Q: What is the target, and where does the binder sit?

A: It is a bacterial protein containing a DUF1203 domain. The binder, a 91-residue minibinder, lays two helices and a loop across a site made of largely hydrophobic strands, arginine-bearing loops and the edge of a helix.

Q: Here is the target sequence: MTYQISGLKADAFTHLYGQNERYLKQHGVMRLKVENAPGYPDRISLRDIPAGETALLINHLYQPARTPYYGSHAIYLWEHCTQQGIYINALPPVMTHRLLSLRGFDVQDLLIQADVCEGKAADEMITHFFSHPTVRYIQVHNARQGCYSCRVDRCE

And here is the starting binder: GEQEVLRPVEKMMPYFENSDGELENFDDSAGEPEQAYQAAFDLGMAFLFGDYERARALIRQLRPIFERARNAKLLAYLDEFEAKLEAYEAQ

Co-folded model of the target and the binder:
């Protein structure tokens, strides 16, 4: 089976790029200078933001469905990033070194399967989740902190 | 200015994304890693919006979490922020 791991689309965030601090504050956004890498995993490209670059920290509504699983979390974005990360049967760089919470959802956006794995084992766990045909997509979070990372879809 | 006062909070934030070992002593069953991350983000925003009463409440929330975890680096950043906030308010 084939799966795709996707970062967020930049279009939703480009209105924040290059804005002054007053504008960012009014939008609930914090700008940070990236001093070291890794440390600031970008949710658009799914790559760690390089040292010397700028990060935006924003509360993002990652599950907007009107269910009990409605949810948002603080995430990093690489300021000025326009390239959405797309990984076909491959793990993005931000995923492999972290402990992950995988959350499998059905067509009604209800959580029907969940588990924790080391990022290095994520390929096997994703394949296992999708062996259950009712699992339509997976949302990946960092397990301990709860922060949203990325979405996994079937490529049928 | 504001950016200098905020800098210790900024230095806390990558702790929560990078270093599972830095979270080792947090109580996972009580949800402390997620609570601390959210409170640290809220602390930065409270300061930026001038809500210093809320900022102090968030410091009081974070300190026992960091103390129980015996996390000297996060405690040092929290102490630095508190001192800078006090100096900032005094002017």
């Amino acid at each position: 089976m084939t799966y795709q791991i996707s970062g967020l689309k930049a279009d939703a965030f480009t209105h924040l790029y290059g804005q002054n601090e007053r504008y960012l504050k009014q939008h609930g956004v914090m700008r940070l200078k990236v001093e070291n890498a890794p440390g600031y995993p970008d949710r658009i490209s799914l790559r760690d933001i390089p040292a010397g670059e700028t990060a935006l920290l924003i509360n993002h509504l990652y599950q907007p469905a009107r269910t009990p699983y409605y949810g948002s979390h603080a995430i990093y974005l690489w300021e000025h990033c326009t390239q959405q990360g797309i990984y076909i049967n491959a793990l993005p760089p931000v995923m492999t070194h972290r402990l992950l919470s995988l959350r499998g959802f059905d067509v009604q956006d209800l959580l029907i399967q969940a588990d924790v794995c080391e990022g290095k084992a994520a390929d096997e766990m994703i394949t296992h989740f999708f062996s259950h045909p009712t699992v339509r997509y997976i949302q990946v979070h960092n397990a301990r902190q709860g922060c949203y990372s990325c979405r996994v879809d079937r490529c049928e | 200015g504001e950016q200098e006062v905020l800098r210790p909070v900024e230095k806390m934030m990558p702790y929560f994304e990078n270093s599972d070992g830095e979270l080792e002593n947090f109580d996972d069953s009580a949800g402390e890693p997620e609570q601390a991350y959210q409170a640290a983000f809220d602390l930065g925003m409270a300061f930026l919006f001038g809500d210093y009463e809320r900022a102090r409440a968030l410091i009081r929330q974070l300190r026992p979490i960091f103390e129980r975890a015996r996390n000297a680096k996060l405690l040092a950043y929290l102490d630095e922020f508190e001192a800078k906030l006090e100096a900032y308010e005094a002017q």

What kind of evidence do the comparisons rest on?

A: Every structure and outcome comes from a structure prediction model, with no binding measured. Each design is compared with its parent, the best design up to that point.

Q: Is predicted binding worse or better with F16->I in the binder?

A: Neither; it is about the same, and the parent stays. This first-helix position hydrogen-bonds to target Q145 through its backbone, and isoleucine keeps that bond. The aromatic ring therefore seems dispensable.

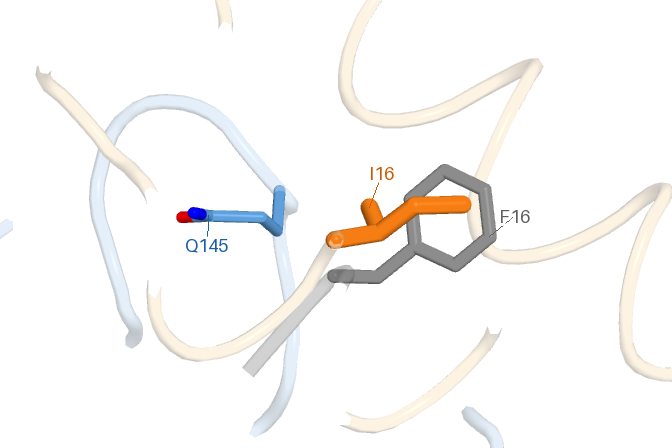
F16->I beside target Q145, with the old side chain gray, the new one orange and target residues blue. Throughout, dashed lines are the polar contacts of just the one model drawn; a bond that most other predictions lack is treated as absent in the text.

Q: Say the binder carries E17->H. Gain, loss, or no real change?

A: A large predicted loss. In the first helix, E17 forms a salt bridge with target R43, hydrogen-bonds to target N142 and R98, and rests against target P41 and Y76. The histidine design has no reliable placement, so its contacts cannot explain the loss.

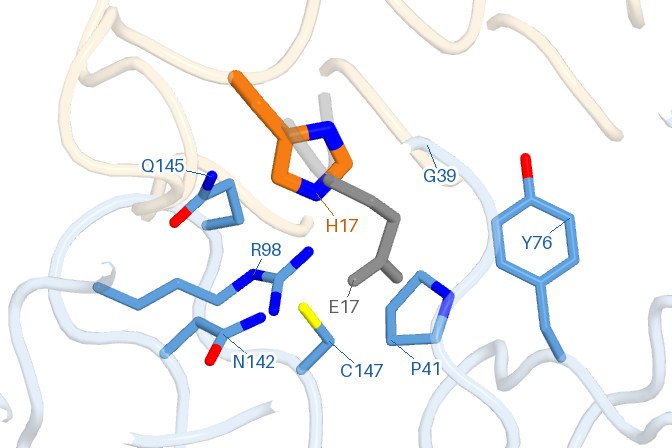
E17->H overlaid on the parent's pose, near target P41, Y76, R98 and N142.

Q: True or false: E10->Q together with E34->Q changes binding very little.

A: False; predicted binding improves, and this becomes the parent. In the first helix, Q10 still touches target L32, and adds contact with target M30 and a hydrogen bond to the backbone of target R31. In the second helix, Q34 lies against target Q145 as the glutamate does. Neutral amides may suit these spots better than negative charges, but neither substitution can be credited alone.

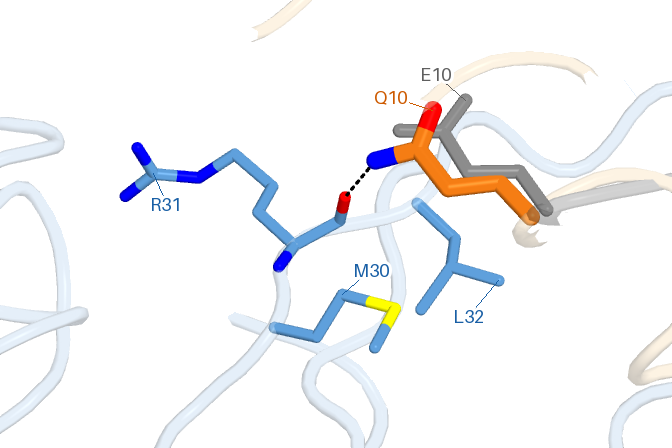
E10->Q with target M30, R31 and L32.

Q: Is binding worse or better with L23->D?

A: Worse, in the prediction. L23, in the binder's loop, leans on target Q145 and hydrogen-bonds through its backbone to target R144. Aspartate holds no lasting contact, and binder F26 also loses its backbone bond to that arginine. Leucine probably helps shape the loop, which a negative charge near an arginine does not make up for.

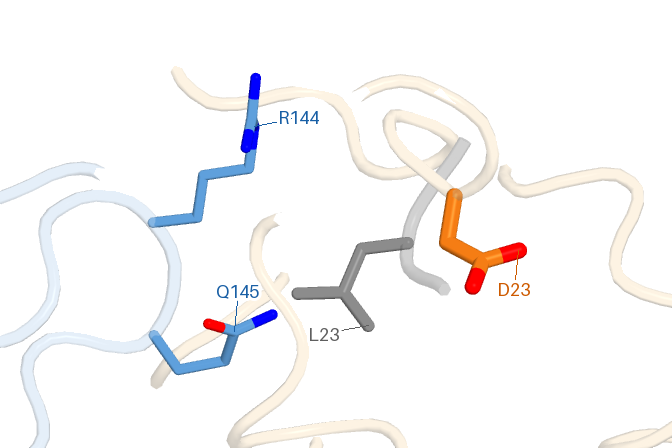
L23->D with target R144 and Q145.

Q: Suppose F16->T goes into the binder. Gain, loss, or no real change?

A: A large computed loss. The parent's F16 has its backbone bond to target Q145, while the threonine design finds no convincing position. Since isoleucine is tolerated in the starting binder, this spot may need hydrophobic bulk that the smaller, polar threonine lacks.

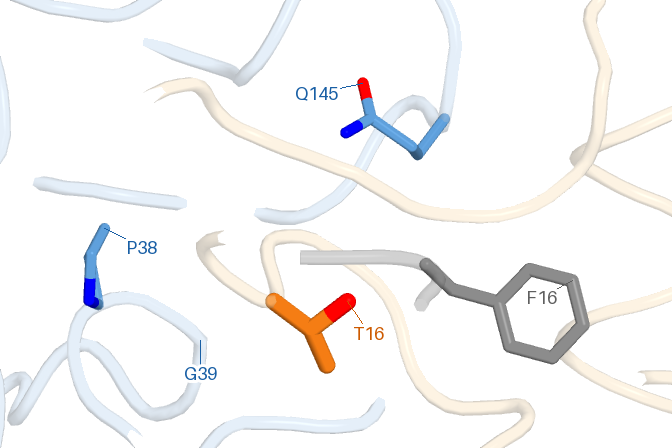
F16->T overlaid on the parent's pose, near target P38, G39 and Q145.

Q: True or false: F26->R makes little difference to binding.

A: False; modelled binding deteriorates sharply. The backbone of F26, in the binder's loop, hydrogen-bonds to target R144. With arginine there, the arrangement of the complex is uncertain. Repulsion from target R144 or a disturbed loop could be responsible.

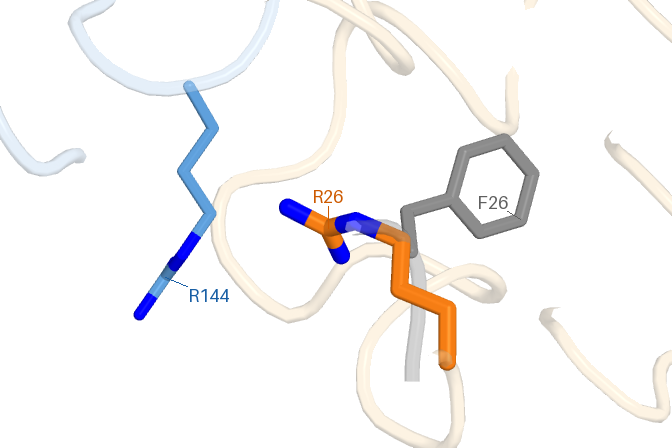
F26->R with target R144.

Q: On the parent carrying Q10 and Q34, is binding worse or better with E17->H?

A: Far better, as predicted, and this is the new parent. Histidine gives up the glutamate's contacts with target R43, Y76 and N142. It keeps those with target P41, C147 and R98, and also settles against target G39 and Q145. Elsewhere, binder D20, Q34 and Y37 gain hydrogen bonds to the target backbone at L99, R144 and A74, respectively.

The same substitution fares badly in the starting binder, so its effect depends on position 10, position 34 or both. Perhaps the glutamines allow a fit that accommodates the ring, though the contacts do not show how.

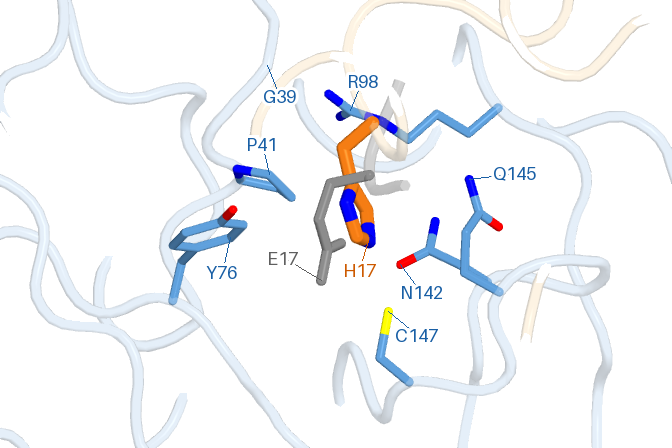
E17->H among target G39, P41, R98, Q145 and C147.

Q: Say the binder takes Q10->R. Gain, loss, or no real change?

A: A large loss is predicted. Arginine stays against target L32 and gains a salt bridge with target E35 and a hydrogen bond with target Y40, but drops the bond to the backbone of target R31. Binder M13 also loses target L32, and binder E2 comes near the like-charged target E21. The new salt bridge may come at the cost of the first helix's overall fit.

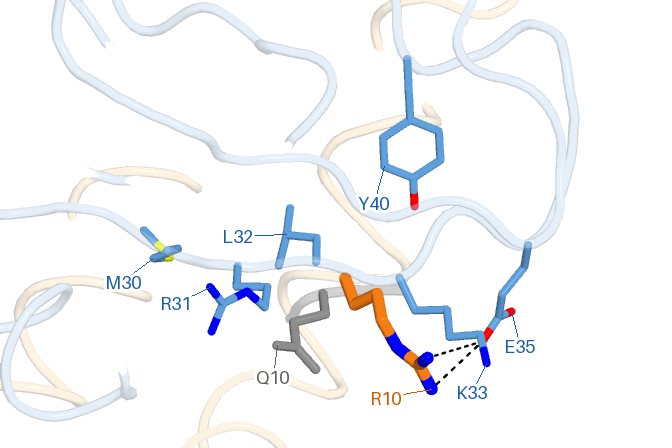
Q10->R with target R31, L32, E35 and Y40.

Q: True or false: L23->E with D28->W leaves binding much like the parent's.

A: False; expected binding falls steeply. In the parent, both loop residues touch target R144, with L23 offering a backbone hydrogen bond and D28 a salt bridge. The new design cannot be placed with confidence. Tryptophan cannot form that bridge, and glutamate echoes the earlier acidic substitution at position 23, but their effects cannot be separated.

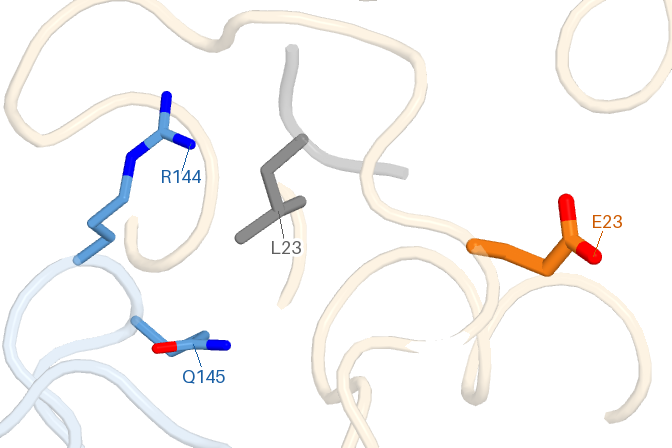
L23->E overlaid on the parent's pose, near target R144 and Q145.

Q: Is binding worse or better with H17->E plus D28->E?

A: Far worse, by the model. Binder E17 regains the salt bridge with target R43 but loses histidine's contact with target G39 and Q145. Binder E28 keeps the bridge to target R144, while binder L23 and Q34 lose their backbone bonds to it. The result fits a preference for histidine in this background, although the longer side chain at position 28 may contribute.

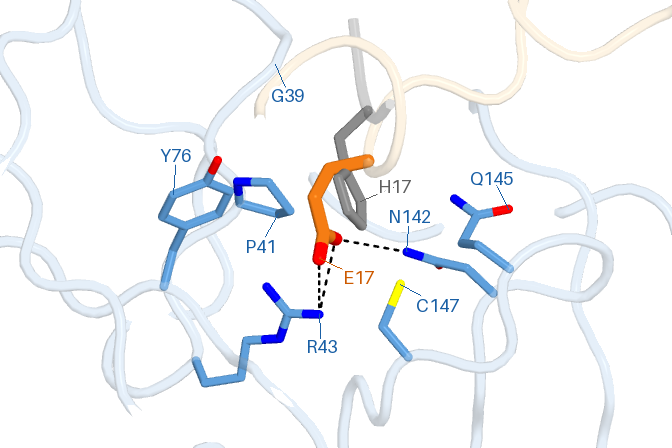
H17->E among target G39, P41, R43, N142 and Q145.

Q: Suppose the binder has L48->Y. Gain, loss, or no real change?

A: A large modelled loss. Tyrosine keeps this second-helix position's contacts with target K25 and adds a hydrogen bond to the backbone of target E21. Farther away, binder M13, H17 and D20 lose contact with target L32, Q145 and L99, respectively. The larger ring may shift the binder, trading a local bond for fit elsewhere.

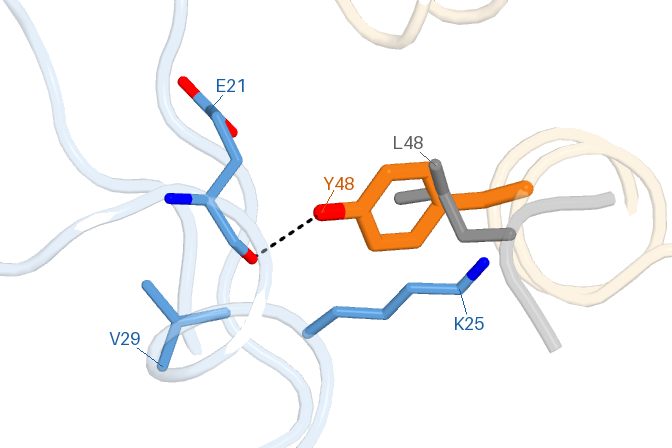
L48->Y with target E21, K25 and V29.

Q: True or false: F49->W hardly changes binding.

A: False; computed binding improves, and this design becomes the parent. In the second helix, F49 rests against target K25. Tryptophan does too, and adds a hydrogen bond to that lysine's backbone. Binder M13 and M45 also gain contact with target M30 and K25, respectively. The indole's NH, a donor that phenylalanine lacks, plausibly helps.

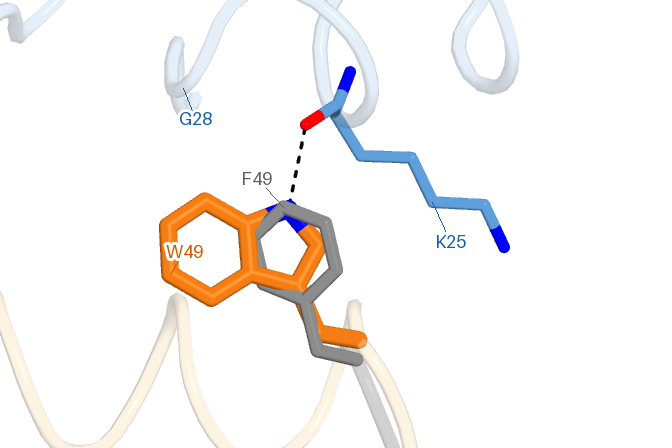
F49->W with target K25 and G28.

Q: Is binding worse or better with H17->V?

A: It is predicted to be far worse. H17 nestles among target G39, P41, Q145 and C147, whereas the valine design has no dependable pose. A short, branched side chain probably cannot fill the same space, and valine is also less suited to a helix.

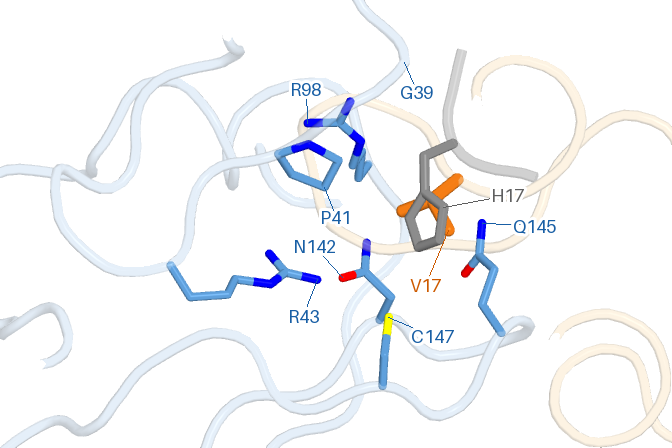
H17->V overlaid on the parent's pose, near target G39, P41, Q145 and C147.

Q: Say Q38->S is built into the binder. Gain, loss, or no real change?

A: A large loss in expected binding. Q38, in the second helix, only grazes target H73 and A74, yet serine leaves the binder's placement unresolved. Such light contacts do not explain the result.

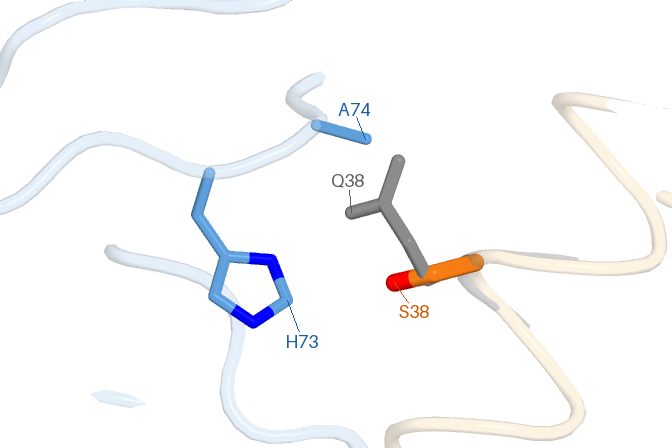
Q38->S overlaid on the parent's pose, near target H73 and A74.

Q: True or false: G44->P has little effect on binding.

A: False; predicted binding deteriorates greatly. G44 just brushes target M30, and no trustworthy complex emerges with proline. Proline lacks the backbone NH a helix needs, so it likely distorts the second helix between binder F41 and M45, both interface residues.

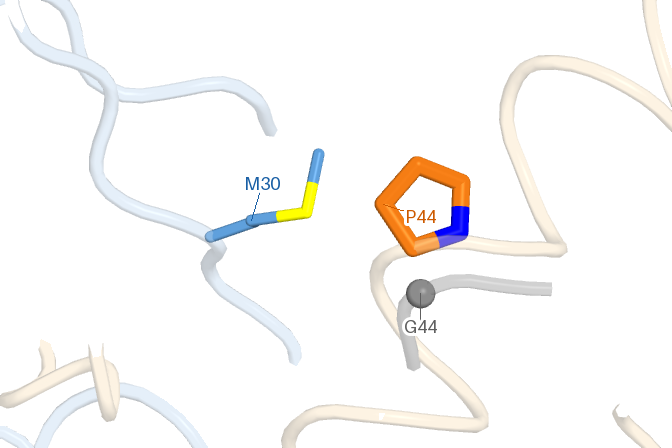
G44->P overlaid on the parent's pose, near target M30.

Q: Which design ranks best overall?

A: The one carrying E10->Q, E17->H, E34->Q and F49->W. It ranks far above the start, with a confidently predicted interface. Its sequence is: GEQEVLRPVQKMMPYFHNSDGELENFDDSAGEPQQAYQAAFDLGMAFLWGDYERARALIRQLRPIFERARNAKLLAYLDEFEAKLEAYEAQ

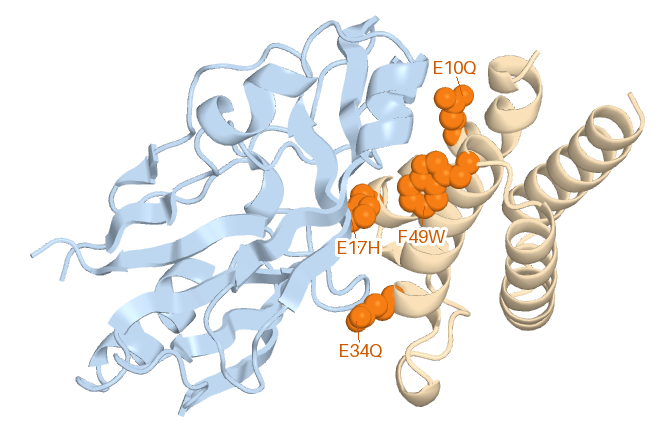
The whole final complex, with the target pale blue, the binder pale orange and side chains that differ from the start as orange spheres.

Q: What does this target want from a binder?

A: The predictions favor hydrophobic side chains over the strands, with binder L6, M13, F41 and M45 covering the patch around target M30. They also favor neutral groups that hydrogen-bond to the target backbone, as binder Q10, Y37 and W49 do. Histidine is preferred at binder position 17, but only in the background containing Q10 and Q34. Around target R144 and Q145, they favor a bulky hydrophobic residue at binder position 16 and a loop retaining L23, F26 and the acidic D28.

In the binder, they disfavor arginine at 10 or 26, an acid at 23, threonine at 16, valine at 17, serine at 38, proline at 44 and tyrosine at 48. An added salt bridge or hydrogen bond appears useful only when the rest of the interface keeps its fit.